The target was the ferric uptake regulation protein from Bacillota.

Target sequence: MAEYETKQKRILLDFLRAHPDRGFSVEELYSALCEAGPIEQVPGKSTIYRFIPKLVSEGLVKRFSGEHGRQFAYQIVSCDHCDAHLHLKCTACGGLYHMDHAVSERIMNEVLSRSNFSLDEKETVLFGVCNGCKERRKE

Starting nanobody, numbered sequentially along the chain: QVQLQESGGGLVQAGGSLRLSCAASGNTFSLFIMGWYRQAPGKEREFVAAINSSGSAQYADSVKGRFTISRDNAKNTVYLQMNSLKPEDTAVYYCASEQTDYWGQGTQVTVSS

Folding the sequences together gives this model.
Amino acid sequence: MAEYETKQKRILLDFLRAHPDRGFSVEELYSALCEAGPIEQVPGKSTIYRFIPKLVSEGLVKRFSGEHGRQFAYQIVSCDHCDAHLHLKCTACGGLYHMDHAVSERIMNEVLSRSNFSLDEKETVLFGVCNGCKERRKE
Amino acid sequence: QVQLQESGGGLVQAGGSLRLSCAASGNTFSLFIMGWYRQAPGKEREFVAAINSSGSAQYADSVKGRFTISRDNAKNTVYLQMNSLKPEDTAVYYCASEQTDYWGQGTQVTVSS
Repeated sequence: MAEYETKQKRILLDFLRAHPDRGFSVEELYSALCEAGPIEQVPGKSTIYRFIPKLVSEGLVKRFSGEHGRQFAYQIVSCDHCDAHLHLKCTACGGLYHMDHAVSERIMNEVLSRSNFSLDEKETVLFGVCNGCKERRKE
Repeated sequence: QVQLQESGGGLVQAGGSLRLSCAASGNTFSLFIMGWYRQAPGKEREFVAAINSSGSAQYADSVKGRFTISRDNAKNTVYLQMNSLKPEDTAVYYCASEQTDYWGQGTQVTVSS
């Protein structure tokens, strides 16, 4: 029983880690897993719905609003630890990065002190264009 | 093939209680991980609770301490006892079998303030 659940969690993580530049809805995750492997090894949608919140709370996966704001997308975080950092999403290449811890703390403290607002770091993603993509766009 | 039928939904005042039932047909019910999920209008379906074949349970953080999942393998039935209900618990509640990914039709729970 615990072995089965550990295997299902690993299948989800391994798939997300193979696609670090893309976010997936639960429906997209399920469809992509069905295309990639044997049906007997594919977690069902109910299993994915159950494990995704745990992966988010553990800081391994980031949740954000999809393109139309009707579904959440889930994307692997490219960092060793991620609960204490703000995250940056490049709209050009799709990469998801963590902001430096010290910088994240300063920004969260500035918003608290100047706007009387506590950022929810687990739910907050900053969208923009990374410097590499900006360099490619010149000229 | 597994068929799932939810029942026990209804209208209840905040702070009240409801007990949902999910009757399963099929010959492998006792081996399945069974779960409850819910979907409010305009929102994503979300996990509520699950119970494995040995009776070990898992809960979403939003319902811990208020909801209890249980199973009766002799009756092929899974229950969700919902206490201290809040308006944000209003949703259609679905029962699902995780190993086969079969879903029921859902039962409406409405919590009025």

All structures and effects on binding described here were predicted by computation rather than measured.

## Round 1

The mutations I51F+N52D+Q58D, all in the binder's CDR2, made the modelled interaction much stronger than that of the starting design. Binder Q58 had hydrogen-bonded to target R50 and rested against R50 and K54. D58 formed salt bridges with these basic helix residues, a charge match that probably contributed, although no mutation was tested alone.

Binder N52 had grazed target M1, whereas D52 sat near the like charge of target E5, normally a liability. Position 51 made no steady contact in either form. Elsewhere, binder S53 gained contacts with target Y4 and E5, and binder E44 with target Y49. This variant became the parent.

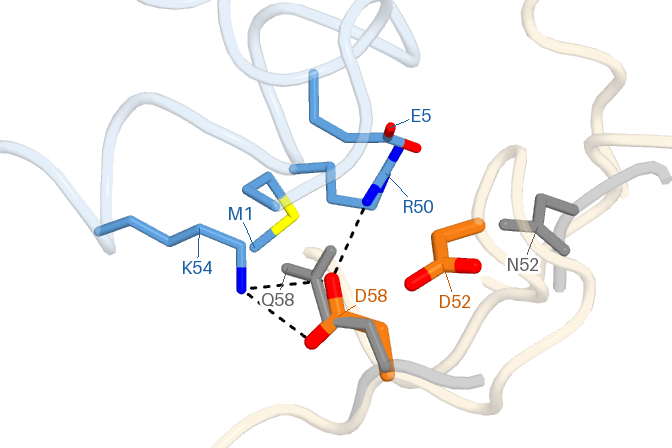
Q58D and N52D near target M1, E5, R50 and K54, with old side chains in gray, new ones in orange and target residues in blue. Here and below, any dashes link polar atoms that lie close in one sampled model; a bond that most other predictions lack is treated as absent in the text.

## Round 2

With A57T+T100G, the modelled interaction grew stronger, and the variant replaced the parent. Neither binder position, 57 in CDR2 or 100 in CDR3, touched the target steadily before or after, so the contacts did not explain the gain.

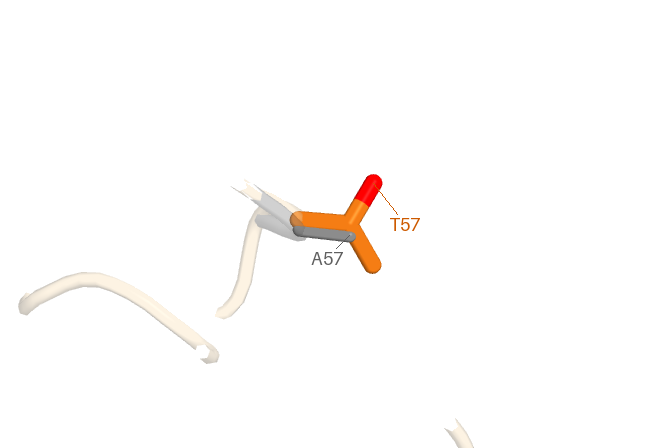
A57T, with no target residue near enough to be drawn.

## Round 3

A96F+E98V in CDR3 greatly weakened the modelled interaction, and the parent was kept. Binder E98 had formed a salt bridge with target R50 and hydrogen bonds with target Y4 and T47, none of which a valine side chain can supply. Binder A96 had only brushed target S46. The variant could not be placed reliably, so lost polar bonds and crowding by phenylalanine were only possible explanations.

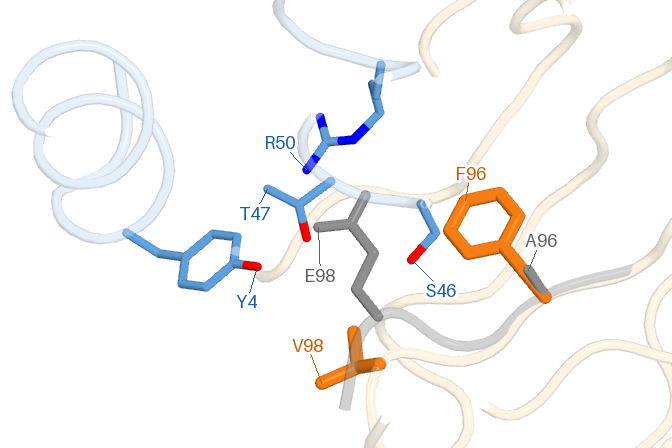
E98V and A96F overlaid on the parent's pose, beside target Y4, S46, T47 and R50.

## Round 4

D58E+E98T+D101N gave a much weaker modelled interaction, with no dependable binding geometry, and was discarded. In the parent, CDR3 residue D101 lay against target G44 and K45 and hydrogen-bonded to the K45 and S46 backbone and the S46 side chain. An acid suits such a site at the start of a helix. Neutralizing binder positions 98 and 101 while lengthening 58 plausibly spoiled the fit to this basic surface.

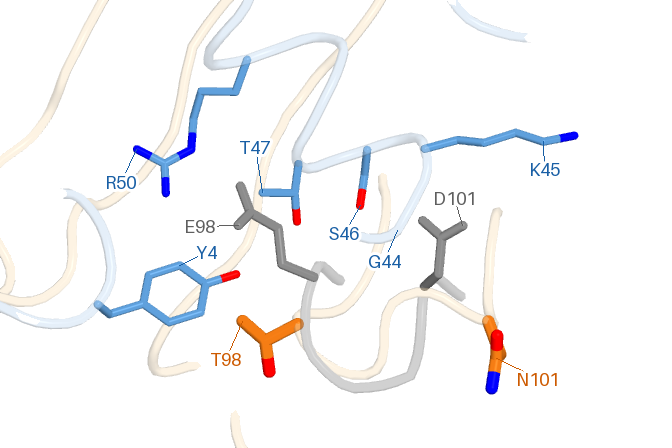
E98T and D101N on the parent's pose, with target Y4, G44, K45, S46, T47 and R50.

## Round 5

The modelled interaction weakened sharply with D58F+S97G, leaving the parent unchanged. Phenylalanine could not reproduce the salt bridges from binder D58 to target R50 and K54. Binder S97 had scarcely touched target S46, though glycine might have loosened CDR3. No trustworthy complex emerged to check either idea.

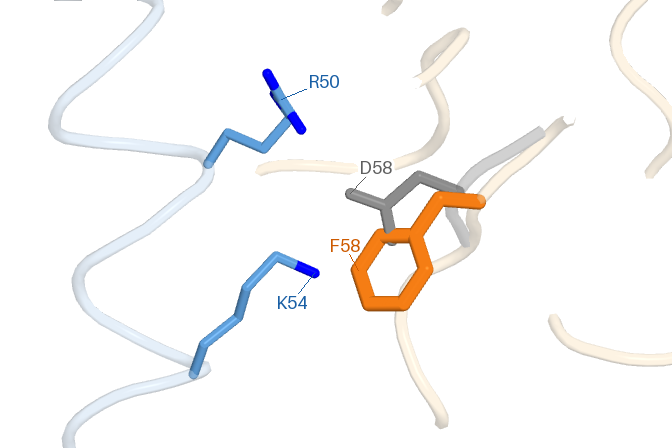
D58F superimposed on the parent's pose, next to target R50 and K54.

## Round 6

D58F+S97Q left the modelled interaction far weaker and was not retained. Binder F58 merely grazed target E5, and the salt bridges to target R50 and K54 were gone. Binder Q97, like the serine before it, barely reached target S46, which pointed to position 58 as the likelier cause. Binder framework residue E44 also traded its contacts with target F72 and Y74 for a hydrogen bond to the target V26 backbone.

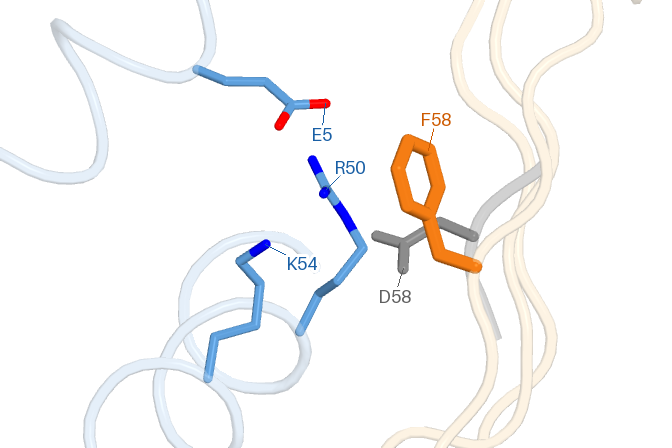
D58F with target E5, R50 and K54.

## Round 7

D52N+D58Q, a return to the starting residues at these positions, weakened the modelled interaction. Binder N52 removed the like-charge pairing with target E5. Binder Q58 hydrogen-bonded to target R50 but, being neutral, could not form salt bridges with R50 or K54. The charge at position 58 thus appeared to be worth more than any relief at 52, and the parent kept its aspartates.

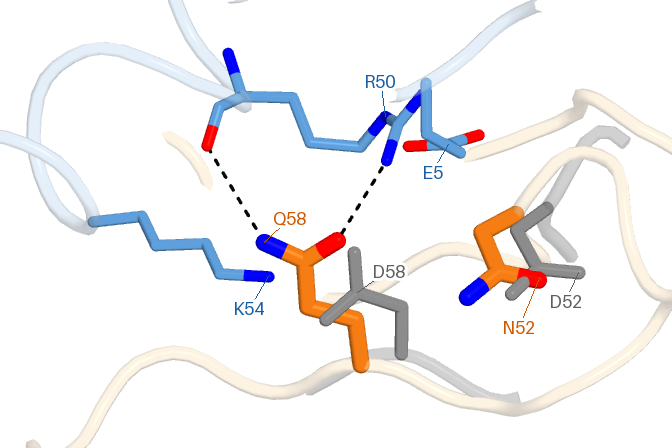
D58Q and D52N beside target E5, R50 and K54.

## Round 8

After S53I+D101F, the modelled interaction was much weaker, and the parent stood. In CDR2, binder S53 had lain against target Y4 and made side-chain and backbone hydrogen bonds with target E5. Isoleucine lacks that hydroxyl, and phenylalanine cannot accept the hydrogen bonds that tied binder D101 to target K45 and S46. Either loss might explain why the variant found no reliable placement.

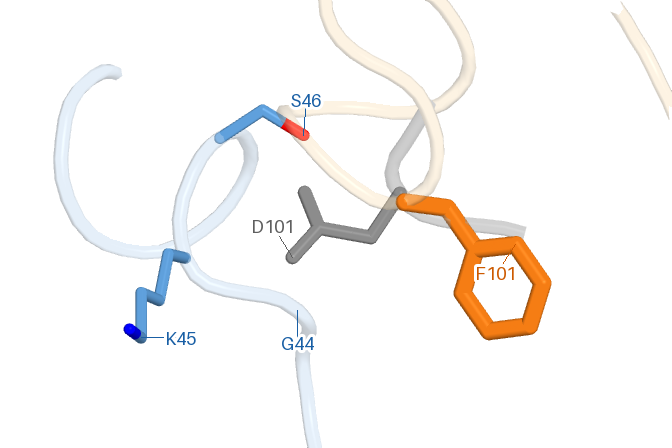
D101F laid onto the parent's pose, near target G44, K45 and S46.

## Round 9

I33P+F51I+D58A substantially weakened the modelled interaction and was dropped. Binder I33, in CDR1, had rested on target Y4, while binder F51 had no steady partner. Alanine at 58 removed the charge facing target R50 and K54, a plausible cause, but the variant's pose was uncertain and the mutations could not be separated.

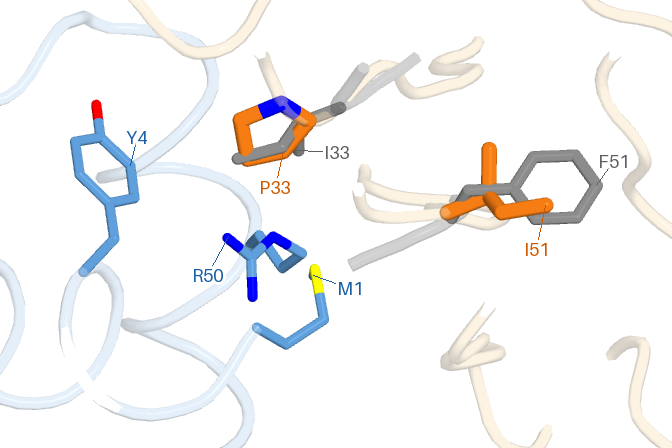
I33P and F51I with target M1, Y4 and R50.

## Round 10

S97T+D101F produced a far weaker modelled interaction without a well-defined complex, so the parent remained. Threonine was a modest change at a binder position that hardly met target S46. As in round 8, the more suspect change was an aromatic ring where binder D101 had bonded to the target backbone.

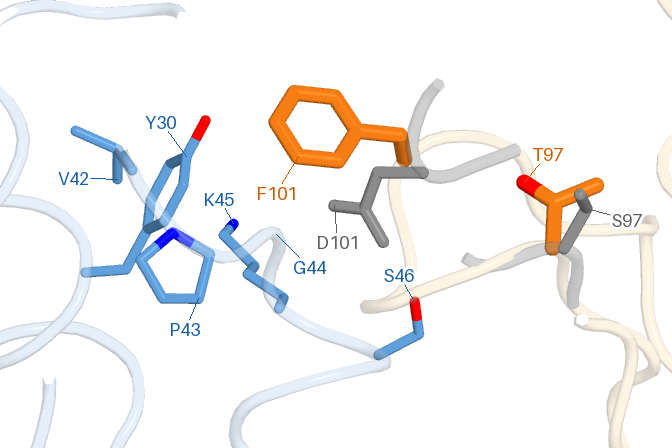
D101F and S97T on the parent's pose, among target Y30, V42, P43, G44, K45 and S46.

## Round 11

With A50P+E98D, the modelled interaction became much weaker, and neither mutation was kept. Aspartate preserved the charge of binder E98 but may have been too short to span target Y4, T47 and R50. Binder A50, in CDR2, had only skimmed target R50, yet proline there could have distorted the backbone. The predicted arrangement was too uncertain to distinguish these effects.

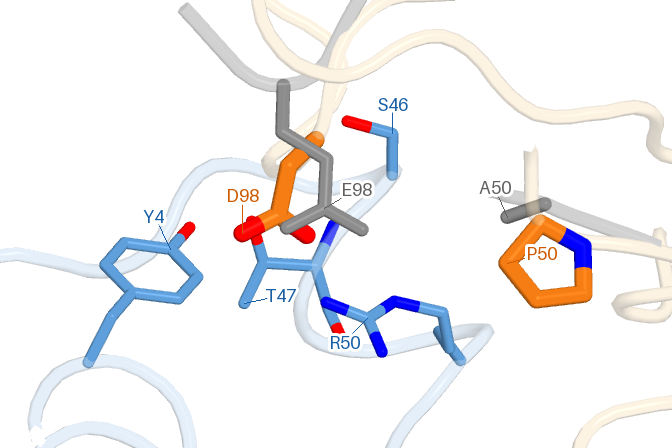
E98D and A50P overlaid on the parent's pose, with target Y4, S46, T47 and R50.

## Round 12

A50R+S97R+E98L greatly weakened the modelled interaction and was set aside. Leucine removed the acid that had paired with target R50, while the arginines replaced small binder residues near target R50 and S46. Added bulk and positive charge probably suited this basic helix poorly, although no credible pose was available to show it.

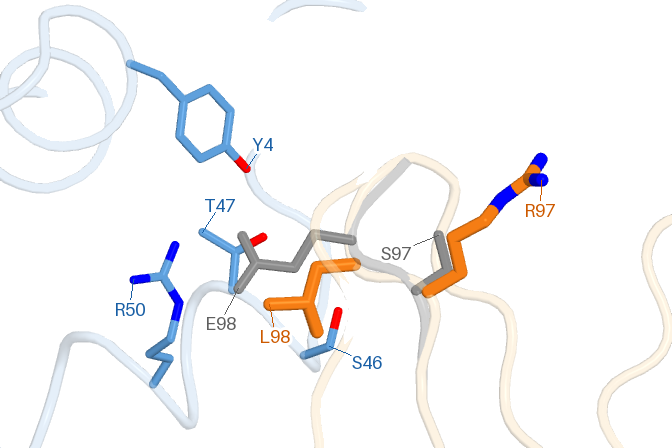
E98L and S97R placed on the parent's pose, near target Y4, S46, T47 and R50.

## Round 13

For S53A+S97D, the modelled interaction was far weaker, and the parent was retained. Alanine deleted the hydroxyl through which binder S53 had bonded to target E5. Aspartate put a charge beside binder E98, at a position with only marginal contact to target S46. The binding mode was unresolved, but extra acidity evidently did not guarantee a gain.

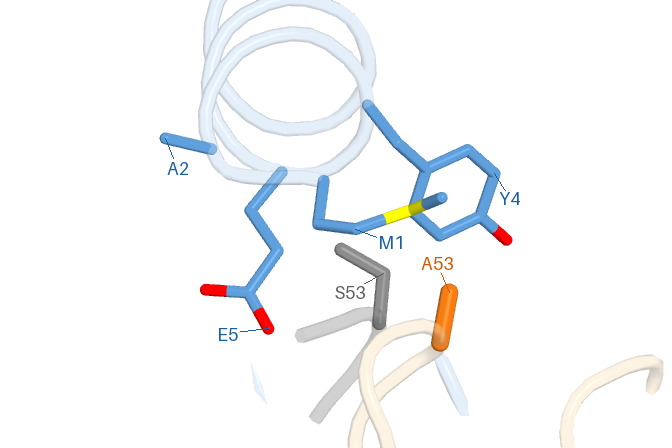
S53A with target M1, A2, Y4 and E5.

## Round 14

D58E+D101N made the modelled interaction much weaker and was rejected. Unlike in round 4, binder E98 was intact, yet the complex again lacked a reliable geometry. Glutamate lengthened the acid facing target R50 and K54, and asparagine neutralized the one facing target K45 and S46. At least one of these sites therefore seemed to need aspartate specifically.

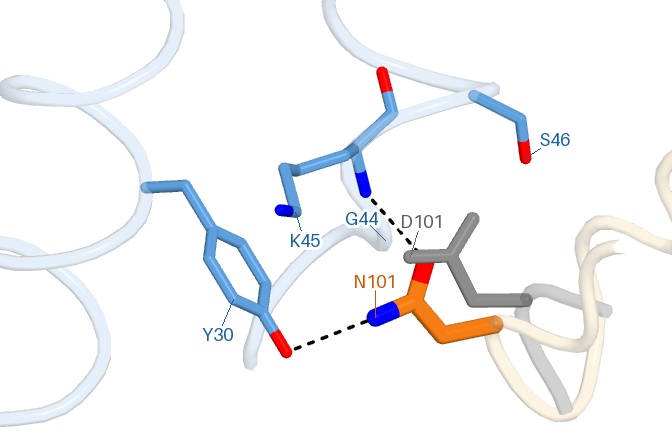
D101N beside target Y30, G44, K45 and S46.

## Round 15

S53F+D58S led to a much weaker modelled interaction and did not displace the parent. Binder F53 lay against target M1 and Y4 but lost the hydrogen bonds to E5, while binder S58 made no steady contact. Binder E98 also lost its hydrogen bond to target Y4, and binder E44 its contacts with target F72 and Y74. The new nonpolar contact apparently could not offset these losses.

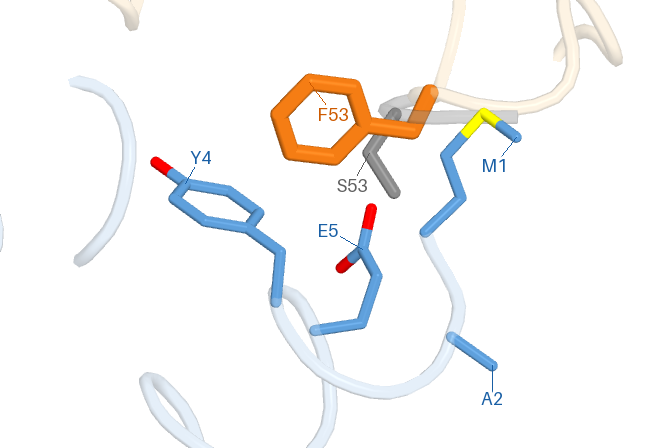
S53F near target M1, A2, Y4 and E5.

## Round 16

The modelled interaction weakened steeply with S53Y+A96Q, which was not carried forward. Each mutation enlarged a small binder residue, S53 against target Y4 and E5, and A96 at the edge of target S46. Crowding was a reasonable inference, though the variant could not be positioned with confidence.

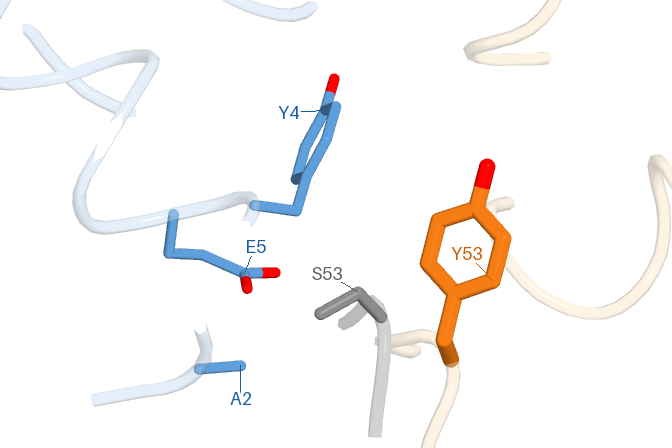
S53Y superimposed on the parent's pose, with target A2, Y4 and E5.

## Round 17

I33P+S54A strengthened the modelled interaction, and the variant became the parent. Binder P33 rested on target Y4, as isoleucine had. In CDR2, binder A54 lightly touched target A2, where serine had made no steady contact. These small differences did not clearly explain the gain. Proline was nevertheless tolerated at 33, suggesting that the loss in round 9 owed more to D58A or F51I.

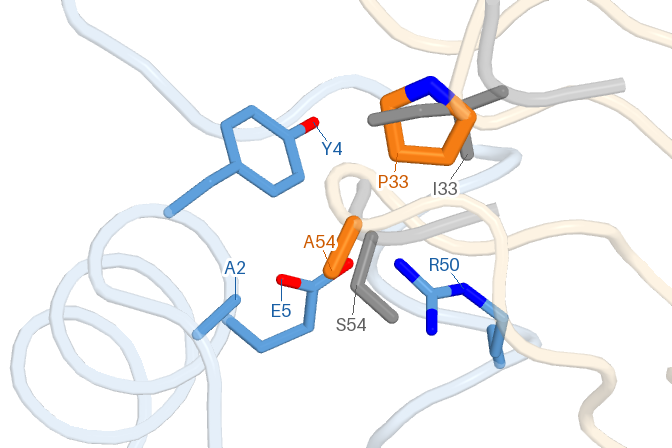
I33P and S54A with target A2, Y4, E5 and R50.

## Round 18

D58Q+S97T+D101F rendered the modelled interaction far weaker than the new parent's, with no dependable pose, and was discarded. Binder position 97 had offered little contact in earlier rounds. The likelier cause was removal of the binder aspartates that had engaged target R50 and K54 and the backbone of target K45 and S46.

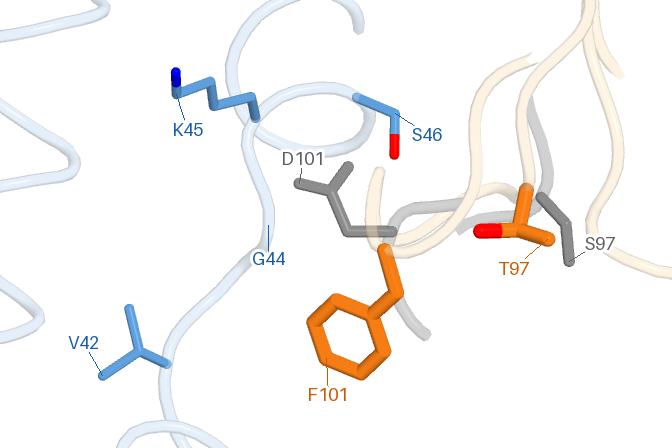
D101F and S97T laid onto the parent's pose, beside target V42, G44, K45 and S46.

## The resulting design

The best design came from round 17 and carried I33P+I51F+N52D+S54A+A57T+Q58D+T100G. Its interface was predicted with confidence, and its modelled interaction was much stronger than that of the starting nanobody.

Final sequence: QVQLQESGGGLVQAGGSLRLSCAASGNTFSLFPMGWYRQAPGKEREFVAAFDSAGSTDYADSVKGRFTISRDNAKNTVYLQMNSLKPEDTAVYYCASEQGDYWGQGTQVTVSS

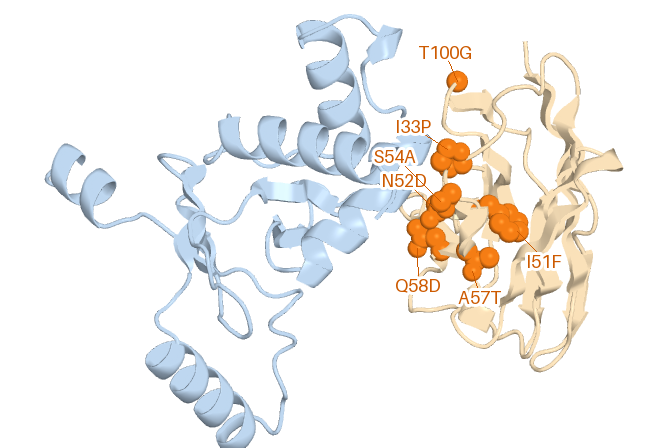
The whole final complex, with the target in pale blue, the binder in pale orange and side chains that differ from the start as orange spheres.

## What the predictions favored

The predictions favored binder acids of particular lengths along the target's basic helix: aspartate at 58 for target R50 and K54, glutamate at 98 for target R50, T47 and nearby Y4, and aspartate at 101 for target K45 and S46. Near the target's N-terminus, they favored a small hydrogen-bonding serine at binder position 53 for target E5, with proline or isoleucine at 33 against target Y4. Binder Q99 also met Y4, while framework residues Y37, E44, R45, F47 and W103 together covered target S46, Y49, R50 and Y74. Neither Q99 nor these framework residues was varied.

The predictions argued against neutralizing or resizing the acids at binder positions 58, 98 and 101, or replacing S53. Every variant that altered the small binder residues A50, A96 or S97 also fared poorly, but each changed one of those key positions as well. Because mutations always came in combination, these preferences remained inferences, with the broadest support for keeping aspartate at binder position 58.